The target was N-acetylglucosaminylphosphatidylinositol deacetylase.

Target sequence: MPGSILVTVFAGIPPCGTPAPSWDQSAGFVTADEAVRARREEDRHAVSILGAQAVWLDFLDDQYNVSCTADAIAARLVAVLETYSDVGVVAPFGLSHSDHILVHDAALKLFQREKDQRPWFFYEEALYRRDIHRVAERRSNWHAQGLLARRVNLLDVSAGAEAKAMATRAYTSQIALFKAELLSDLHAPESYWQLQCETAPLPTYSMTGDRVESLV

Starting minibinder sequence: MDDDDDDDDSRRRIRSLDEVIVISALASLSPLSALSFFRRGVRYIVDDDDDDDDDDDANLNLLLR

Predicted structure:
Amino acid sequence: MPGSILVTVFAGIPPCGTPAPSWDQSAGFVTADEAVRARREEDRHAVSILGAQAVWLDFLDDQYNVSCTADAIAARLVAVLETYSDVGVVAPFGLSHSDHILVHDAALKLFQREKDQRPWFFYEEALYRRDIHRVAERRSNWHAQGLLARRVNLLDVSAGAEAKAMATRAYTSQIALFKAELLSDLHAPESYWQLQCETAPLPTYSMTGDRVESLV
Amino acid sequence: MDDDDDDDDSRRRIRSLDEVIVISALASLSPLSALSFFRRGVRYIVDDDDDDDDDDDANLNLLLR
Repeated sequence: MPGSILVTVFAGIPPCGTPAPSWDQSAGFVTADEAVRARREEDRHAVSILGAQAVWLDFLDDQYNVSCTADAIAARLVAVLETYSDVGVVAPFGLSHSDHILVHDAALKLFQREKDQRPWFFYEEALYRRDIHRVAERRSNWHAQGLLARRVNLLDVSAGAEAKAMATRAYTSQIALFKAELLSDLHAPESYWQLQCETAPLPTYSMTGDRVESLV
Repeated sequence: MDDDDDDDDSRRRIRSLDEVIVISALASLSPLSALSFFRRGVRYIVDDDDDDDDDDDANLNLLLR
């Protein structure tokens, strides 16, 4: 197995010579295509430090003013999922930023089709998760759709924290733009969730009796 | 519940996962945590209680920051 992968949806390279919008200019880039190529290389480096692979889809970042739909993103993600059997999926909450929301919405469509075929998890995106109202709003939105979020408690987390610290430094163009207070969120504890479809009110026996009469 | 039954173990609740696909919107720091924790075979427990259980403070700490 080639190991775990990081799939980035909005990694498309704008046409050569496209003037950099303000965010790209703040990072020191003259053209948008130059900025995206640099961000892809930072991503490749970070993922390589983690011993994983980067996969880049060609959807254009919202700052480049090209619209797309959750259905289009979902169709491309299906192609990726079909390439990798027996792997779990870790999808974003979709907090605040429209590109994050679209990716969550696409992933949720796939989750509802595939939840019995592989394990799915949802993560609160670092930096964006500081907005506790958006985190709560996402959980309420899931509940309104009949989805119960169940917390996931990871074991053996120290190695992951060390790996994250090493890999984070590869994103030099982004780190240079962030305030120190915002960057401190990268060290905050992690939160991961699984979604379970709620059914009509459950029988009282299943609630009280995880009865284990069928242990074998 | 049988108090004399000692052959049940917590392994039924502990699960493992070897590899993942982490999905991210942008090439950025945001997904790196998930990749770092899940990429090398992770063991985990899924909480069976409702999501109002705050007694281990993990969610509260994330929400406050």

All structures and effects described here came from a structure prediction model, and real binding may differ.

The first mutant, I21A + D51I, was predicted to weaken binding severely. Binder Ile21 sat in a strand that paired with the target's Gly88 and Val90, and its side chain rested among target Ile5, Leu81, Tyr84 and Val87. Binder Asp51, in the second helix, had no lasting contact. The mutant could not be placed with confidence. Shrinking the isoleucine to alanine probably left that hydrophobic pocket unfilled, although the pair did not separate the two edits.

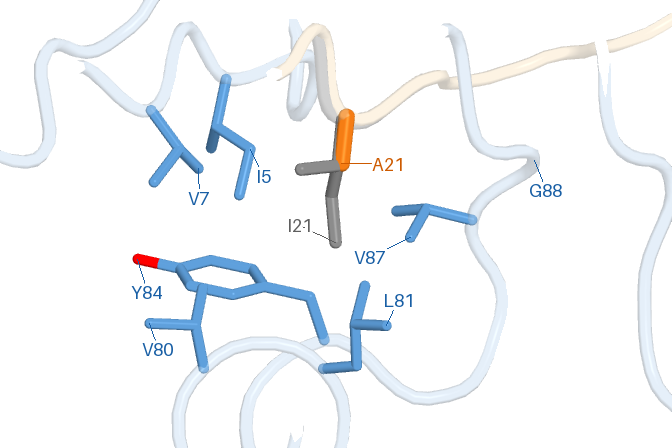
I21A beside target Ile5, Leu81, Tyr84 and Val87, with the old side chain in gray, the new one in orange and target residues in blue. Here and below, any dashes link polar atoms that lie close in one sampled model; the text follows the consensus of the predictions, so the two can differ.

Y44H was predicted to weaken binding. In the parent sequence, still the starting design, Tyr44 lay in the binder's third strand with its ring against target Phe121, Val152 and Leu154. Histidine gave no reliable complex. Its smaller, more polar ring may have been a poor match for those hydrophobic neighbors.

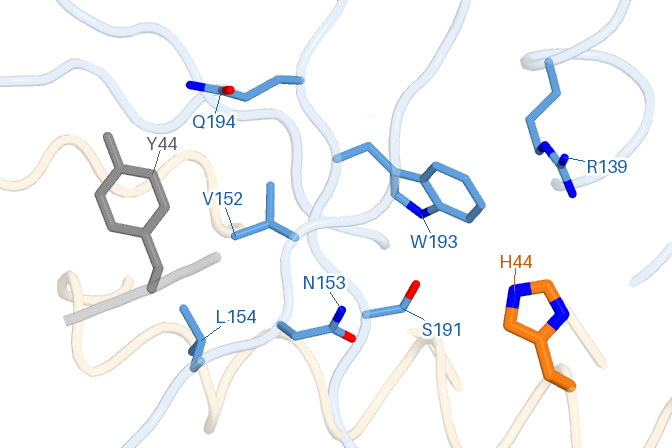
Y44H laid onto the earlier pose, near target Val152, Leu154 and Gln194.

With L62M, predicted binding was essentially unchanged. Leu62, in the binder's second helix, had no steady partner on the target, and methionine only grazed target Arg139. Elsewhere, backbone hydrogen bonds from binder Ser33 to target Tyr192 and from binder Arg39 to target Ser4 disappeared without evident cost. The parent sequence was kept.

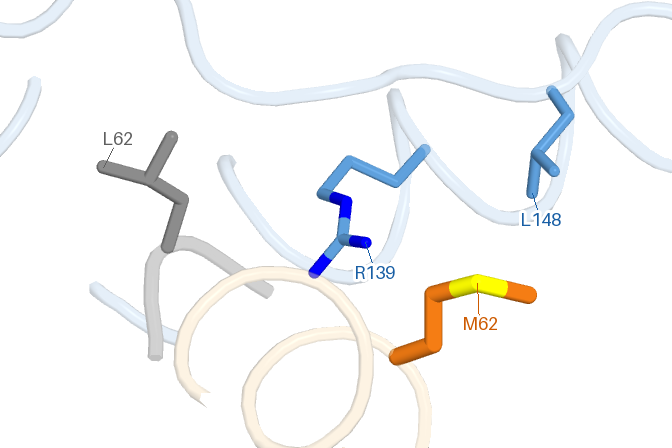
L62M near target Arg139 and Leu148, with the old binder laid onto the new pose.

I21T, on its own, was predicted to weaken binding sharply, and the model no longer settled on a placement. Threonine keeps the beta branching that suits a strand, but it is shorter than isoleucine and carries a hydroxyl. The pocket formed by target Ile5, Leu81, Tyr84 and Val87 therefore seemed to need nonpolar bulk, which also fitted the earlier result with alanine.

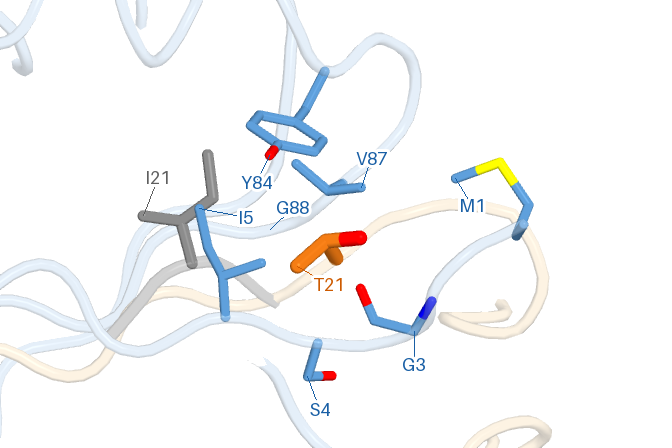
I21T laid onto the earlier pose, near target Ile5, Tyr84, Val87 and Gly88.

A25L + L32A was also predicted to weaken binding greatly. Ala25, in the loop after the binder's second strand, made a backbone hydrogen bond with target Phe10 and fitted against Asp99, His100 and Val103. Leu32, in the binder's first helix, leaned on target Ala167, Thr168 and Tyr171. No trustworthy arrangement emerged for the mutant. Leucine could have crowded the first site, alanine could have underfilled the second, or both.

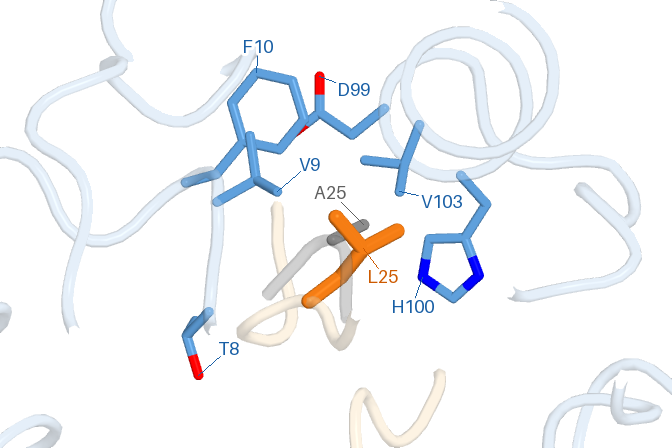
A25L among target Phe10, Asp99, His100 and Val103.

For L32F, the model predicted neither stronger nor weaker binding. Phenylalanine kept the contacts with target Thr168 and Tyr171 and traded Ala167 for Leu186. The binder shifted as well, so that its Ser28 gained a hydrogen bond to target Gln174 while its Ala27 lost one. The site apparently accepted a larger hydrophobic group through compensating adjustments, and the edit was not retained.

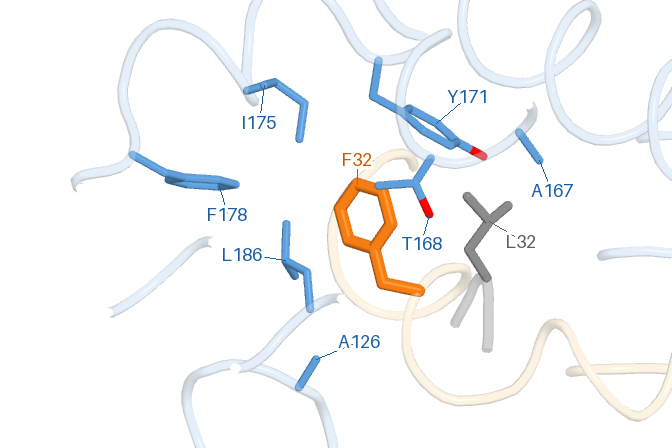
L32F beside target Ala167, Thr168, Tyr171 and Leu186.

The mutant A34I + Y44I was expected to bind far more weakly. Ala34, in the binder's first helix, had sat against target Tyr123, and binder Tyr44 had covered target Phe121, Val152 and Leu154. Isoleucine added branched bulk at the first position and removed the flat ring at the second. Either could have disturbed the fit, but the predicted complex was too uncertain to show which.

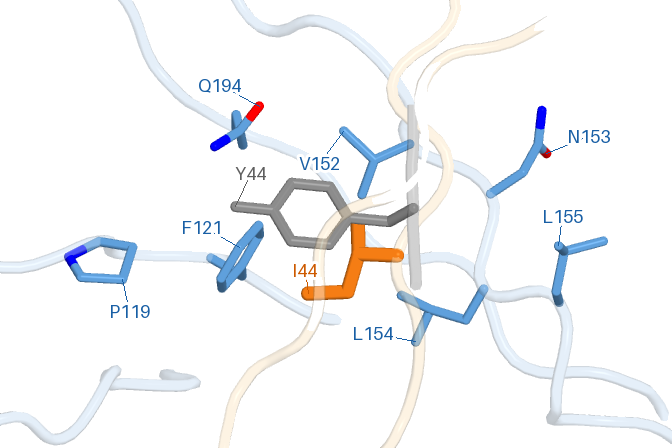
Y44I near target Phe121, Val152 and Leu154.

V20K + V46I was predicted to weaken binding drastically. Binder Val20 made backbone hydrogen bonds to target Ser4 and Ile5 and nestled against Gly88 and Val90, while Val46, in the binder's third strand, touched target Arg150. Again the model found no dependable position for the binder. A long, charged lysine in a nonpolar stretch of paired strands was a likelier cause than one extra carbon at position 46, though neither edit was tested alone.

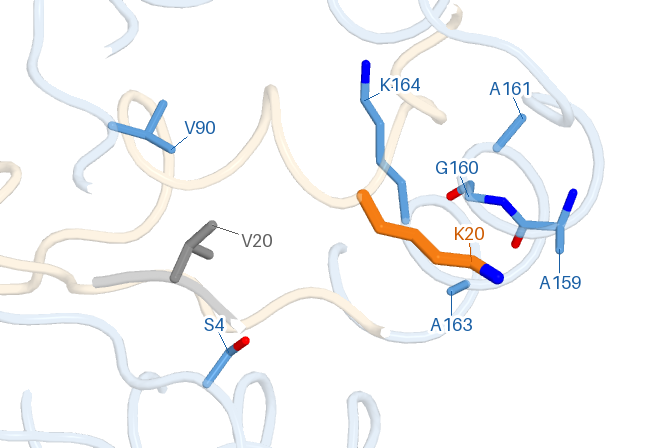
V20K laid onto the earlier pose, near target Ser4, Val90 and Lys164.

A34R was predicted to weaken binding. The binder's alanine had offered just a methyl group to target Tyr123, and with arginine the placement became uncertain. Taken with the mutant carrying isoleucine here, this suggested that this face of the helix had little room for a larger side chain, with arginine's charge a possible further burden.

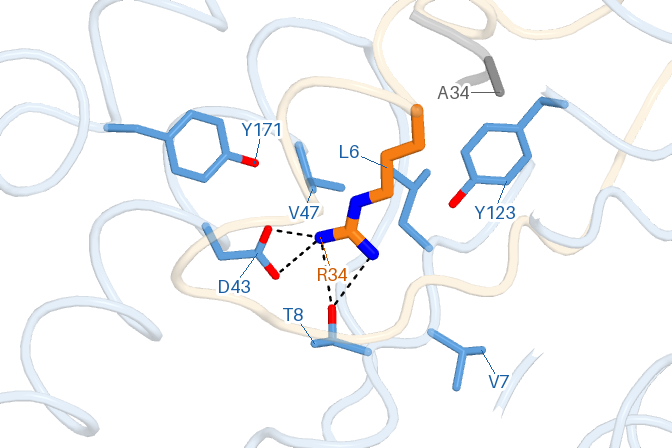
A34R near target Leu6, Asp43, Tyr123 and Tyr171.

L26H + D47L was predicted to strengthen binding. Leu26, in a binder loop, had only brushed a largely polar patch of the target. Histidine settled against target Phe10, His97 and Asp99 and formed hydrogen bonds with Asp99 and His100, plausibly because an imidazole can offer both a flat surface and polar nitrogens. Just beyond the binder's third strand, Leu47 kept the aspartate's backbone pairing and side-chain contact with target Arg151, gave up a backbone hydrogen bond to Arg150 and reached Asn153. The gain belonged to the pair, and this mutant became the parent sequence.

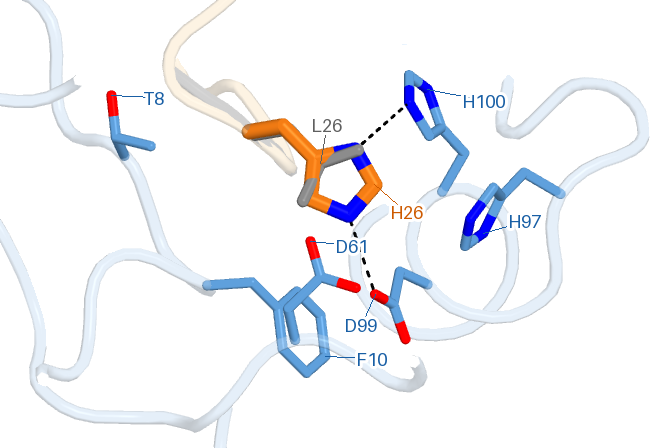
L26H among target Phe10, His97, Asp99 and His100.

R43W, made on that new background, was predicted to weaken binding markedly. Arg43 had held the binder's third strand to target Leu155 through both backbone hydrogen bonding and side-chain contact. Tryptophan made no persistent contact at all. The binder shifted, its Ile14 let go of target Leu155, and its Val42 left target Leu154. The rigid indole perhaps could not lie along this strand edge as the flexible arginine had.

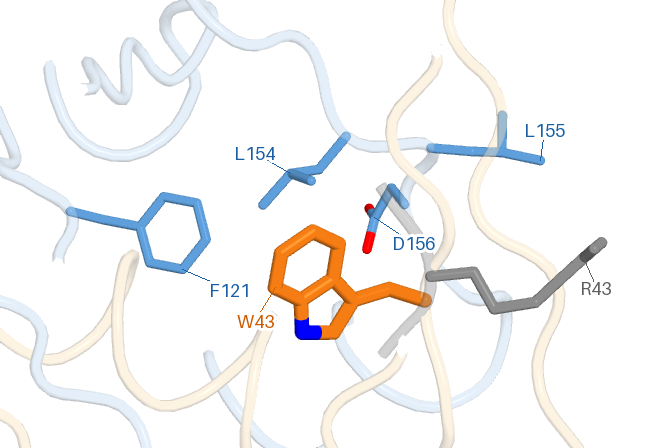
R43W beside target Leu154, Leu155 and Asp156.

The single edit S36A was predicted to strengthen binding. In the parent sequence, Ser36 in the binder's first helix was hydrogen bonded to target Glu190. Alanine gave this up and instead tucked against target Leu50 and Lys164, while binder Ser33 gained contact with Glu190 and binder Phe37 with Lys164. A methyl group suits leucine and the aliphatic stem of lysine, and alanine favors helix more than serine does, so both effects may have outweighed the lost polar interaction. The parent sequence now carried L26H + S36A + D47L.

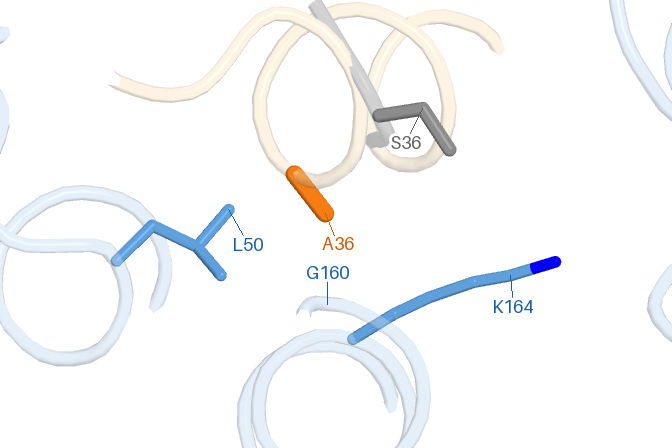
S36A near target Leu50, Gly160 and Lys164, with the old binder laid onto the new pose.

Y44F + N59I was predicted to weaken binding substantially. Phenylalanine touched the same target residues as tyrosine, namely Phe121, Val152 and Leu154, and position 59 in the binder's second helix stayed clear of the target before and after. The losses lay farther away, including binder Leu29's backbone hydrogen bond to target Gln174 and binder Ala36's contact with target Leu50. The contacts at the edited positions did not explain the result.

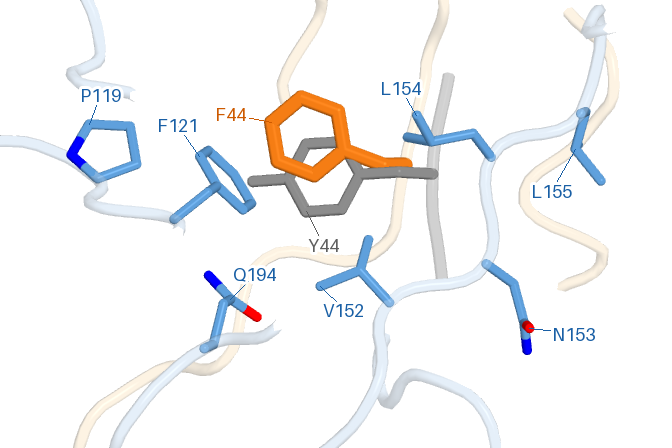
Y44F, from the mutant Y44F + N59I, near target Phe121, Val152 and Leu154.

L29M + L47V left predicted binding about where it was. In the binder loop before the first helix, Leu29 had contacted target Thr168, Tyr171, Phe178 and Leu186. The longer methionine extended to Ile175 and Leu183 as well, but the backbone hydrogen bond to Gln174 was lost. Binder Val47 kept its backbone pairing with target Arg151 without leucine's side-chain contacts. Gains and losses may have canceled, and the parent sequence stayed as it was.

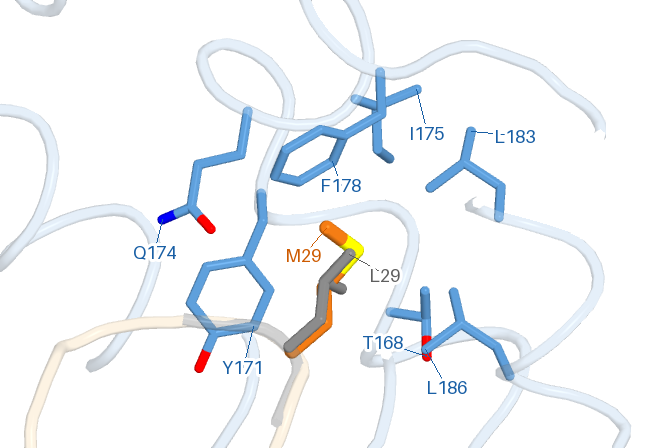
L29M among target Tyr171, Ile175, Phe178, Leu183 and Leu186.

P31M + L47E was predicted to make no real difference to binding and was not carried forward. Pro31, at the start of the binder's first helix, had touched target Leu6 and Tyr123, and methionine kept Leu6 while exchanging Tyr123 for Tyr171. Binder Glu47 stayed against target Arg151 but lost Asn153. Aspartate, leucine, valine and glutamate had all preserved the backbone pairing with Arg151, which suggested that position 47 was fairly permissive.

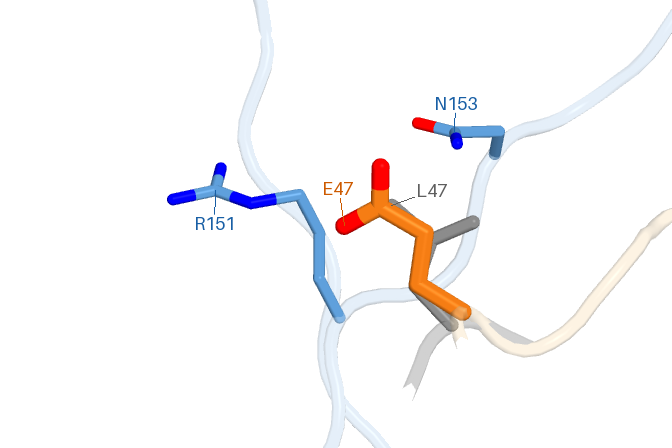
L47E beside target Arg151 and Asn153.

Y44F alone was predicted to weaken binding severely, so N59I was not needed to account for the earlier drop. The ring again met target Phe121, Val152 and Leu154, yet binder Leu29 again lost its hydrogen bond to target Gln174, and binder Val42 parted from target Leu154. Every mutant that replaced Tyr44 had fared worse, pointing to a need for the whole phenolic side chain. Its hydroxyl showed no hydrogen bond to the target, however, so the reason remained unclear.

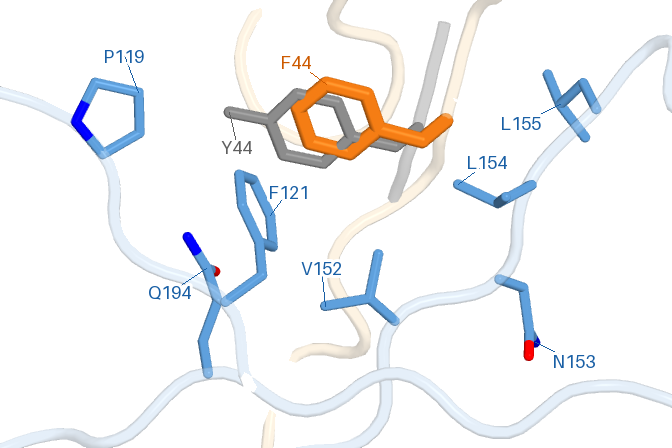
Y44F as a single edit, near target Phe121, Val152 and Leu154.

M1V had no appreciable effect on predicted binding. Neither methionine nor valine at the binder's N terminus engaged the target in any sustained way, and the edit was dropped.

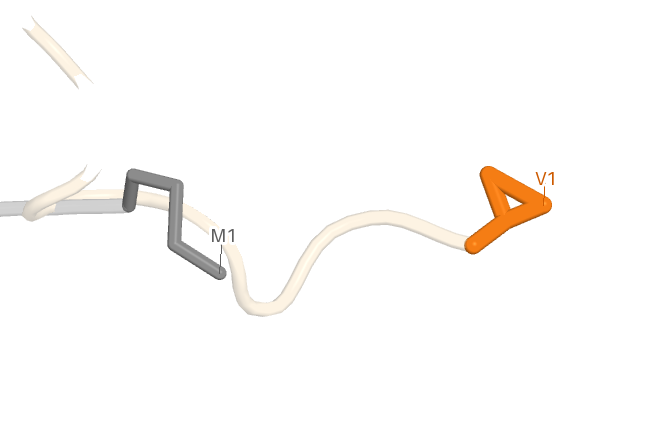
M1V with the old binder laid onto the new pose, and no target residue close enough to be drawn.

The best design overall was thus L26H + S36A + D47L. It had a confidently modelled interface and was predicted to bind far more strongly than the starting design.

Final sequence: MDDDDDDDDSRRRIRSLDEVIVISAHASLSPLSALAFFRRGVRYIVLDDDDDDDDDDANLNLLLR

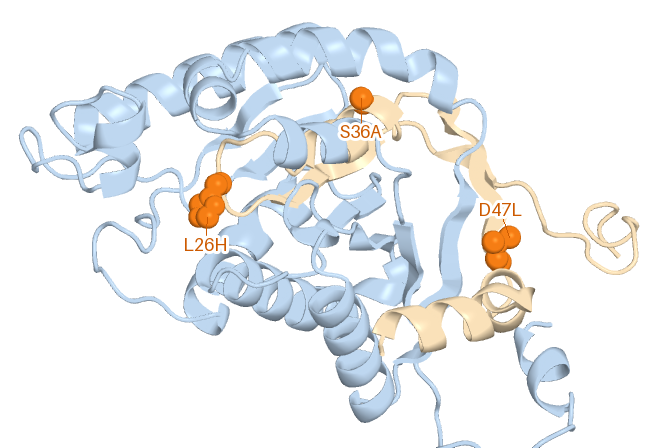
The final complex, with the target in pale blue, the binder in pale orange and the side chains that differ from the start as orange spheres.

For this target, the predictions favored a binder that paired backbone to backbone with the target's strands and filled the neighboring nonpolar surfaces. Binder residues 20 to 24 ran alongside target Ile5 to Val9 and Gly88 to Val90, with a full-sized hydrophobic side chain at Ile21. Binder residues 43 to 47 followed target Arg151 to Leu155, where arginine was preferred at 43 and specifically tyrosine at 44. Between these segments, the favored binder had histidine at 26 facing target Asp99 and His100, a gain seen only together with Leu47. It also had sizable hydrophobic residues at 29 and 32 near target Tyr171, and small alanines at 34 and 36 against target Tyr123 and Leu50, respectively.

The predictions argued against a small or polar residue at binder position 21, arginine at 34, tryptophan at 43 and any of the tested replacements for Tyr44. Lysine at 20, leucine at 25, alanine at 32 and isoleucine at 34 were suspect too, though each appeared only in a paired edit. Positions 31 and 47 seemed to tolerate variety, and the edits at 1 and 62, outside the main interface, brought no predicted benefit.